# Mutating a nanobody against SecB

The target is the preprotein translocase subunit SecB from Eubacteriales.

Target sequence: MIDLEKTMVREIKYVNKLGDNATINLESSIKYDSNYNKKEQQSLGKVFLKVGDEDGKKDFYLSIEFHGVFHVDEDLEADVVSNETYKLLYPHLQAYVSSVTALSGIPPLRLPSFQ

Starting nanobody, numbered sequentially along the chain: QVQLVESGGGLVQAGGSLRLSCAVSGRLSRNSVMGWFRQAPGKEREFVATIQNIGGLPLYADSVKGRFTISRDTAKNMVFLQMNSLKIEDTALYYCAVHNGDWIKFGYNPNNFNYWGQGTQVTVSS

Co-folded model of the target and the binder:
């Protein structure tokens, strides 16, 4: 069993210089790093998100380093832990991004939902 | 160095099914993305489906949602596309593609993929 114990935003950079009624195409990228300590039954998941203007103009930019701390109550291989912790952490990042952008006065940015 | 070999294309009647396979050789990063694109004659290459290496999470083009399923066999380093309820509009050359890098990109742009197969032809007849 893998339980998400807590989440933390370790770093956030946010720039919104868009004018009223601006339309831009955004590109989103994610990097995931997972550190599993089998002896301590803990795993640390790190999601790095970048969202920016497709043309690189920097009128809109969001960068987040988002962590999840997990308890792993099973004897699992590291790649299994990495896969499962990413799946557990992603919806929390998705919700955080939607909230941050909505609170900043724009329509909420929605990262893709998976089936 | 990643190499991709597609198979499973062919001629199939509308409403039928076909399964495409892609053998992937080489080492893929945790943050790699594998996928399928297609190109009909005289058209640009278009996104069909992707699957993230981490988590095995799939995304689909709207035109194929509910009909196509992408999957992976990690032990054999294979990627599959199960195509059901095929339509004449699905006729195309189907390419397996991989982005092997440090970042998962969510764009459906073919330029985000650095390795490509030769393609396998799928022809749907009425």
């Amino acid at each position: 069993m893998i339980d998400l114990e807590k989440t933390m935003v370790r770093e956030i950079k946010y720039v919104n210089k868009l004018g009223d009624n601006a339309t831009i195409n955004l590109e989103s990228s994610i990097k995931y790093d997972s550190n599993y300590n089998k002896k301590e039954q803990q795993s640390l998941g790190k999601v790095f998100l970048k969202v920016g203007d497709e043309d690189g103009k920097k009128d809109f930019y969001l960068s987040i380093e988002f962590h999840g701390v997990f308890h792993v109550d099973e004897d699992l291989e590291a790649d299994v832990v990495s896969n499962e912790t990413y799946k557990l952490l992603y919806p929390h990042l998705q919700a955080y991004v939607s909230s941050v952008t909505a609170l900043s006065g724009i329509p909420p940015l929605r990262l893709p939902s998976f089936q | 160095q990643v190499q991709l070999v597609e198979s499973g294309g062919g001629l199939v009647q509308a409403g039928g099914s076909l399964r495409l396979s892609c053998a992937v050789s080489g080492r893929l990063s945790r943050n790699s993305v594998m996928g399928w694109f297609r190109q009909a004659p005289g058209k640009e290459r278009e996104f069909v489906a992707t699957i993230q290496n981490i988590g095995g999470l799939p995304l689909y083009a709207d035109s194929v949602k509910g009909r196509f399923t992408i999957s992976r066999d990690t032990a054999k380093n294979m990627v599959f596309l199960q195509m059901n309820s095929l339509k004449i509009e699905d006729t195309a050359l189907y390419y397996c593609a991989v982005h092997n890098g440090d970042w998962i990109k969510f764009g459906y742009n073919p330029n985000n993929f650095n390795y490509w197969g030769q393609g396998t032809q799928v022809t749907v007849s009425s």

Every structure and every verdict on binding here comes from prediction, not measurement.

1. We begin with N31→Y and Q52→W. In CDR1, N31 rests on SecB's K31 and hydrogen-bonds to its Y32 backbone; in CDR2, Q52 bonds to SecB's Y86 and touches its F114. Compared with the starting design, the variant's predicted binding is judged far worse. No reliable pose emerges, so we can only suspect that large rings fit these polar sites poorly. The starting design remains the current lead.

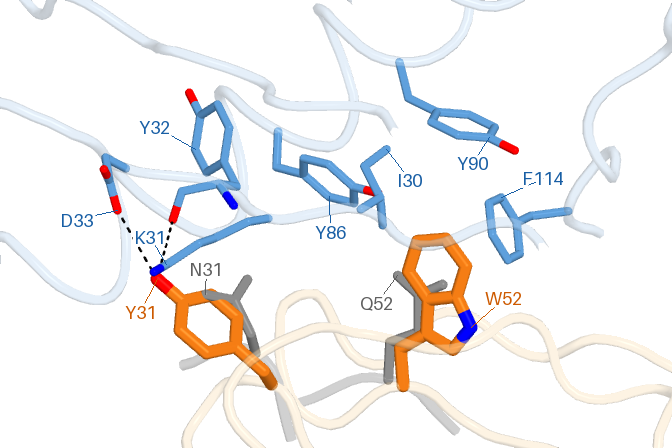
Q52→W and N31→Y near SecB's K31, Y32, Y86 and F114, with old side chains gray, new ones orange and target residues blue. These views use one predicted model apiece and draw its polar contacts as dashes; only those that persist from model to model count as bonds in the text.

2. Next come N53→G, L57→M and F106→Y. N53 grazes SecB's N83, and L57 lies against its Y86, K87 and F114. In CDR3, F106 pairs backbones with SecB's S28 and nestles among its I30, Y90, L111 and P112. Following these mutations, the nanobody is expected to bind far less tightly. Y106 bonds to SecB's Y86 but leaves its Y90 and L111, while M57 shifts toward that Y90. The added hydroxyl may disturb a greasy patch.

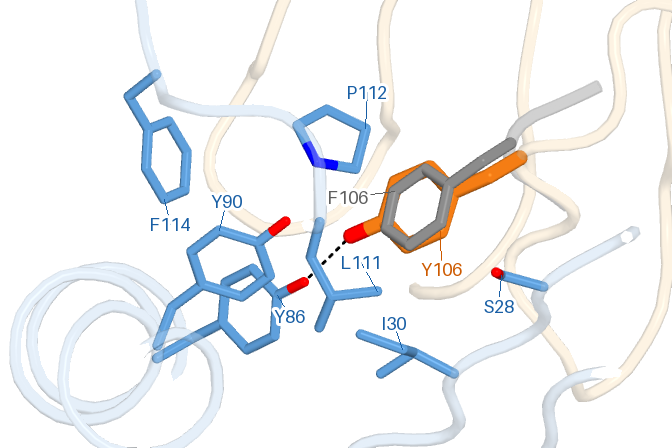
F106→Y among SecB's S28, I30, Y86, Y90, L111 and P112.

3. This round combines R30→H, G55→N and L59→I. R30 in CDR1 skims SecB around Y32 and S82. In CDR2, the G55 backbone bonds to SecB's N83, and L59 touches its P112 and F114. The predicted effect on binding is a large reduction. Without a trustworthy pose, contacts cannot tell us why.

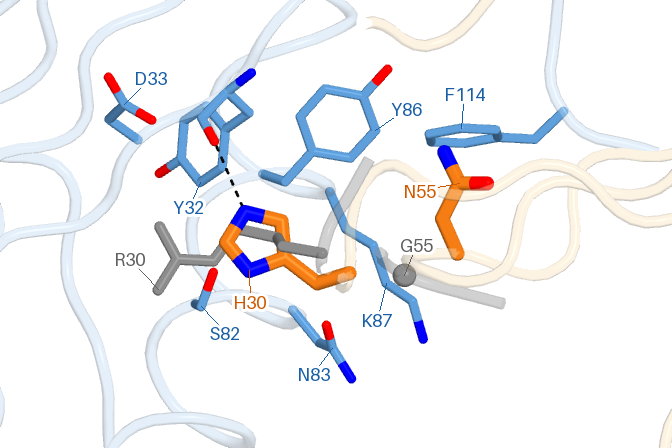
G55→N and R30→H near SecB's Y32, S82 and N83.

4. Now consider N31→V, D102→Q and F106→Q. N31 bonds to SecB's Y32 backbone, D102 in CDR3 brushes its K31, and F106 covers the patch around its I30 and P112. Next to the current lead, this variant is predicted to bind far worse. Its placement is uncertain, but a polar glutamine plausibly suits that hydrophobic patch badly.

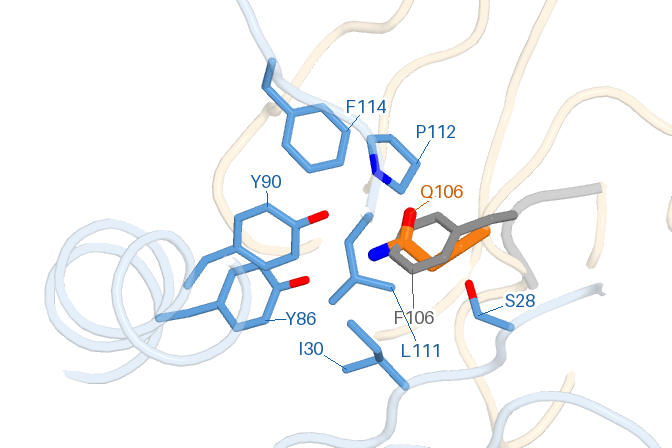
F106→Q beside SecB's I30, Y90, L111 and P112.

5. Both I104→T and N112→H fall in CDR3, where I104 pairs backbones with SecB's I30 and N112 just reaches its E27. Weighed against the current lead, the variant's modelled binding is worse. The pairing survives and H112 bonds to SecB's E27, but N31 loses its bond to the target's Y32. Threonine may support the loop less well than the more hydrophobic isoleucine.

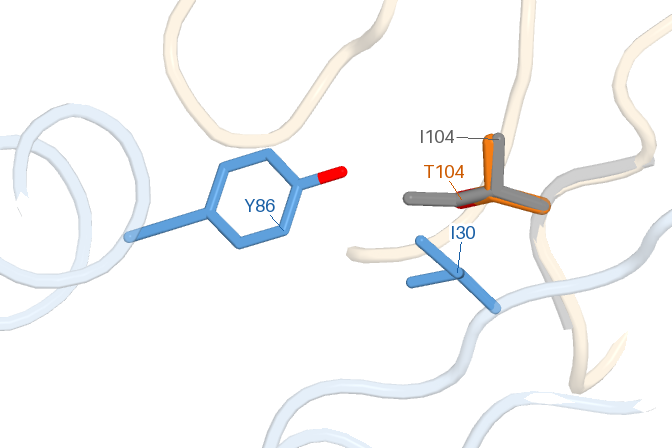
I104→T beside SecB's I30 and Y86.

6. We turn to I54→Y and W103→S. I54 in CDR2 sits among SecB's Y32, S82, N83 and Y86; W103 in CDR3 spreads across its strand residues S29, I30, K31, F48 and K50. With these mutations, we expect much weaker binding. No dependable pose results. Serine probably cannot replace tryptophan's broad surface, though the tyrosine may also contribute.

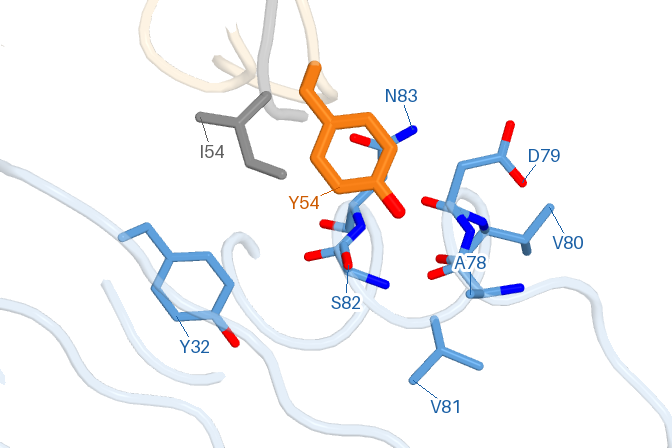
I54→Y, laid onto the earlier design's pose, near SecB's Y32, D79, S82 and N83.

7. Here we have F106→L and N109→R. F106 occupies the hydrophobic patch, while N109, also in CDR3, has no lasting contact. The computed effect on binding is an improvement, and both mutations enter the current lead. L106 keeps the backbone pairing and still touches SecB's I30 and P112. R109 bonds to the target's L26 backbone and forms a salt bridge with its E54, and the nanobody's P58 now pairs with SecB's Q115. The charge pair likely helps while leucine suffices, but neither mutation is tested alone.

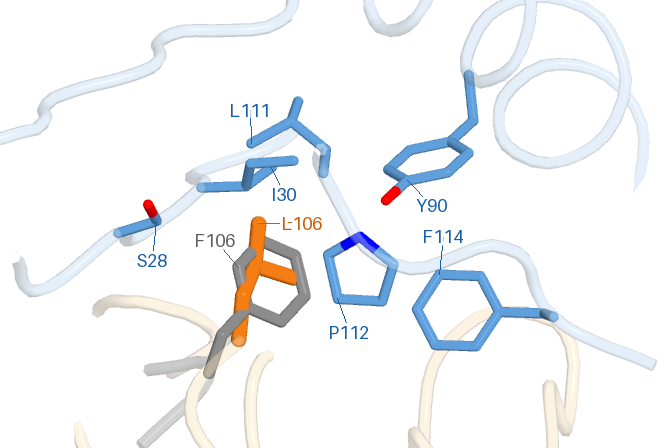
F106→L among SecB's S28, I30, Y90, L111 and P112.

8. The next pair is G55→D and L106→I. G55 bonds through its backbone to SecB's N83, and L106 touches the target's S28, I30 and P112. Beside the current lead, the variant is predicted to bind worse. I106 keeps those contacts and adds SecB's F114. D55 presses on the target's Y86 and K87, while Q52 and L57 lose hold of Y86, suggesting that a side chain at 55 crowds its neighbours.

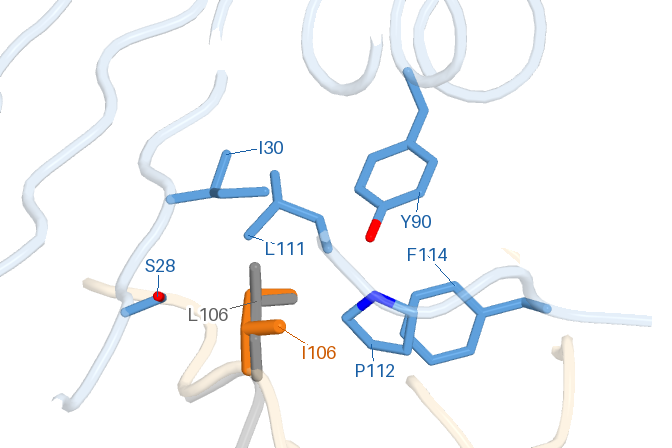
L106→I beside SecB's S28, I30, P112 and F114.

9. Now CDR3 takes I104→H, R109→A and N111→H. I104 contacts SecB's I30 and Y86, R109 holds its L26 and E54, and N111 grazes that same glutamate. Set against the current lead, predicted binding is judged far worse. H104 keeps its backbone pairing and H111 bonds to SecB's E27, but A109 makes no steady contact. The missing salt bridge is probably part of the cost.

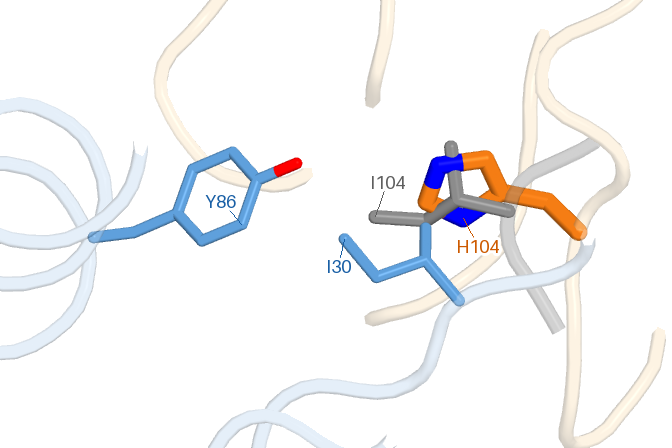
I104→H beside SecB's I30 and Y86.

10. Take I54→F with R109→K. I54 leans on SecB's Y32 and Y86, and R109 engages its L26 and E54. Following these mutations, the nanobody is expected to bind about as tightly as the current lead, which stays. F54 additionally reaches SecB's S82 and N83; K109 keeps the salt bridge without the backbone bond. Positive charge may therefore be what matters at 109.

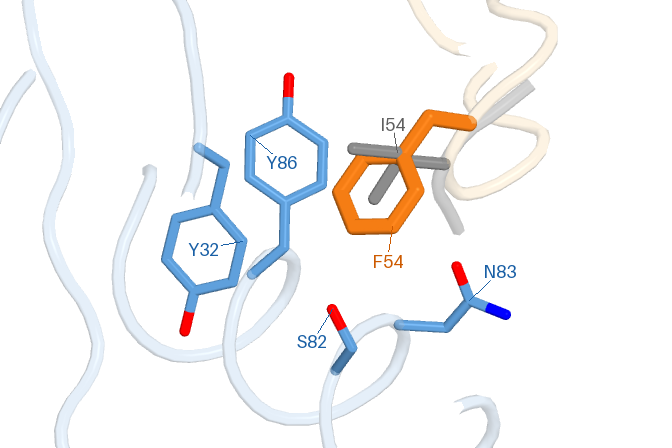
I54→F among SecB's Y32, S82, N83 and Y86.

11. This round pairs I54→T with I104→F. Both isoleucines touch SecB's Y86, the first also meeting its Y32 and the second its I30. The modelled effect on binding is a large reduction. T54 moves to the target's D79 and N83, F104 retains only its backbone bond, and Q52 lets go of SecB's Y86. Lost hydrophobic packing in both loops is a likely cause.

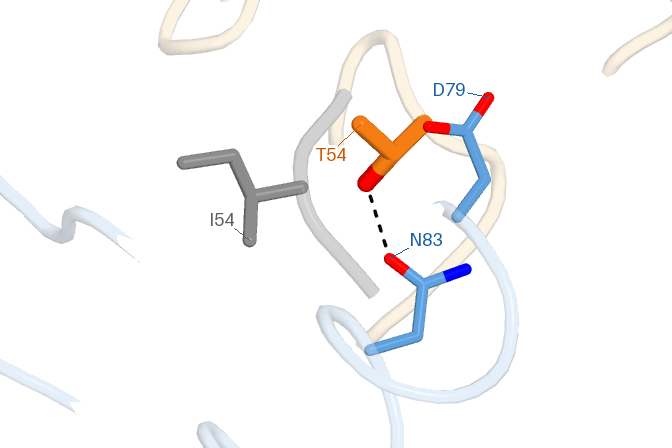
I54→T near SecB's D79 and N83, with the old binder laid onto the new pose.

12. Next are Q52→H, G55→P and D102→Q. Q52 contacts SecB's Y86 and F114, G55 bonds to its N83, and D102 brushes its K31. Relative to the current lead, this variant is predicted to bind far worse. It finds no convincing pose; proline may distort a CDR2 turn that needs glycine's flexibility.

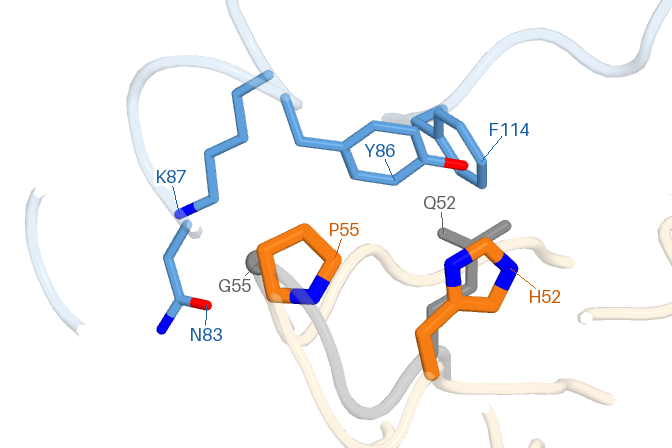
G55→P and Q52→H near SecB's N83, Y86, K87 and F114.

13. D102→W and W103→V shift the tryptophan one place. D102 hardly meets SecB's K31, whereas W103 covers its strands from S29 to K31 and at F48 and K50. Compared with the current lead, computed binding is judged far worse. The pose is unresolved, but a tryptophan next door apparently cannot stand in for W103.

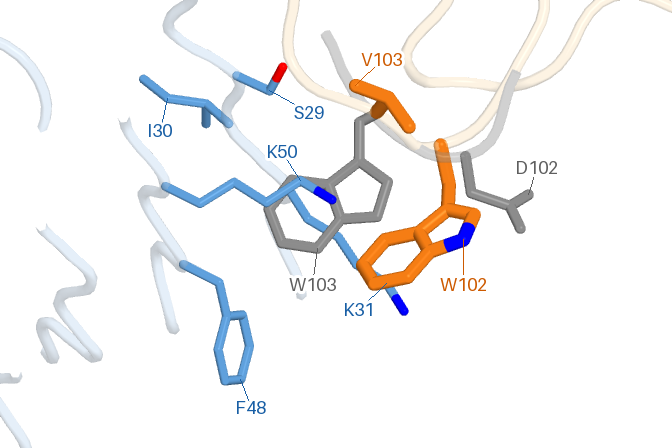
D102→W and W103→V, laid onto the earlier design's pose, by SecB's S29, K31, F48 and K50.

14. Consider G55→M, L106→H and G107→R. G55 bonds to SecB's N83, L106 lies on its S28, I30 and P112, and G107 skims that serine. After these mutations, the nanobody is expected to bind far less tightly. With no credible pose, crowding at either glycine site and polarity at 106 remain guesses.

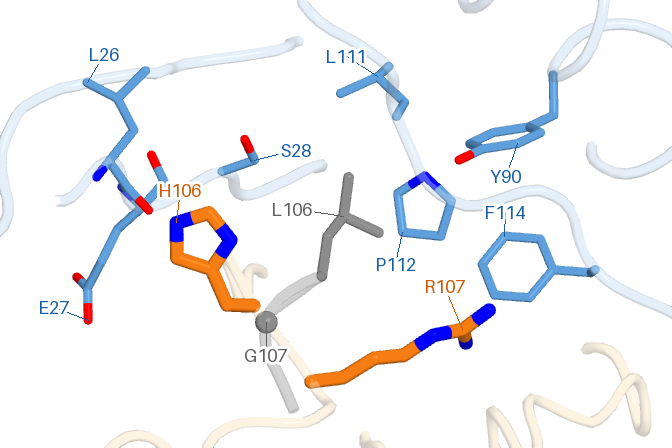
L106→H and G107→R, laid onto the earlier design's pose, near SecB's E27, S28, Y90 and P112.

15. Now come H99→Q, Y108→P and N112→Y, all in CDR3. H99 and Y108 have no stable target contact, and N112 bonds to SecB's E27. The predicted effect on binding is an improvement, and all three are kept. Q99 and P108 still lack steady contacts, and Y112 only grazes SecB's E27. Elsewhere, K105 settles against that glutamate, N31 regains the target's Y32 and I54 its S82, while Q52 leaves its F114 and I104 its Y86. These contacts offer no clear explanation, though proline might stiffen the loop helpfully.

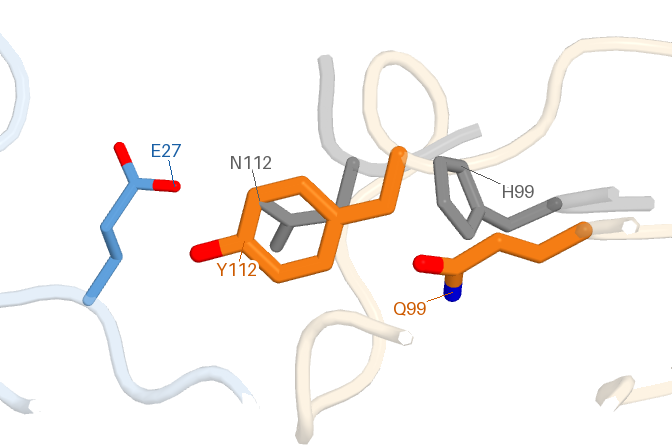
N112→Y and H99→Q with SecB's E27.

The best design carries H99→Q, F106→L, Y108→P, N109→R and N112→Y. It is predicted to bind far better than the start, with a confidently modelled interface.

Final sequence: QVQLVESGGGLVQAGGSLRLSCAVSGRLSRNSVMGWFRQAPGKEREFVATIQNIGGLPLYADSVKGRFTISRDTAKNMVFLQMNSLKIEDTALYYCAVQNGDWIKLGPRPNYFNYWGQGTQVTVSS

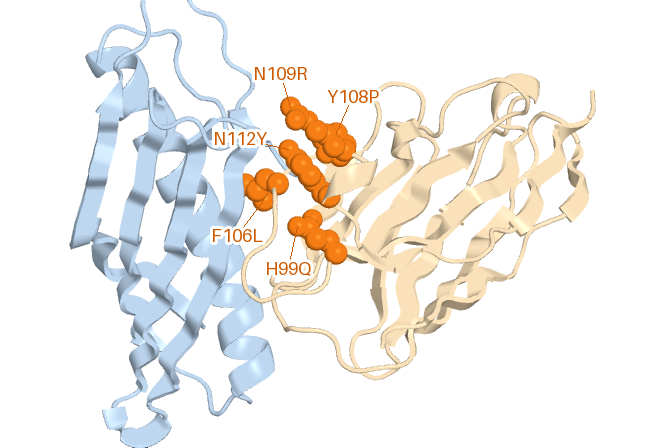
The whole final complex, with SecB pale blue, the nanobody pale orange and side chains that differ from the start as orange spheres.

So what does SecB want from a binder? Because mutations always come in groups here, each preference is an inference. The predictions favor a CDR3 whose backbone at 104 and 106 pairs with the target's I30 and S28. That loop does best with a broad tryptophan at 103, isoleucine at 104, a nonpolar leucine or phenylalanine at 106, and arginine or lysine at 109 facing SecB's E54.

Against the target's helix, they favor a CDR2 with glutamine at 52 to bond to SecB's Y86, a hydrophobic isoleucine or phenylalanine at 54, and glycine at 55, with leucines at 57 and 59 covering SecB's F114. They disfavor variants that shrink W103, replace I104, put a polar group at 106, drop the charge at 109 or add a side chain at 55.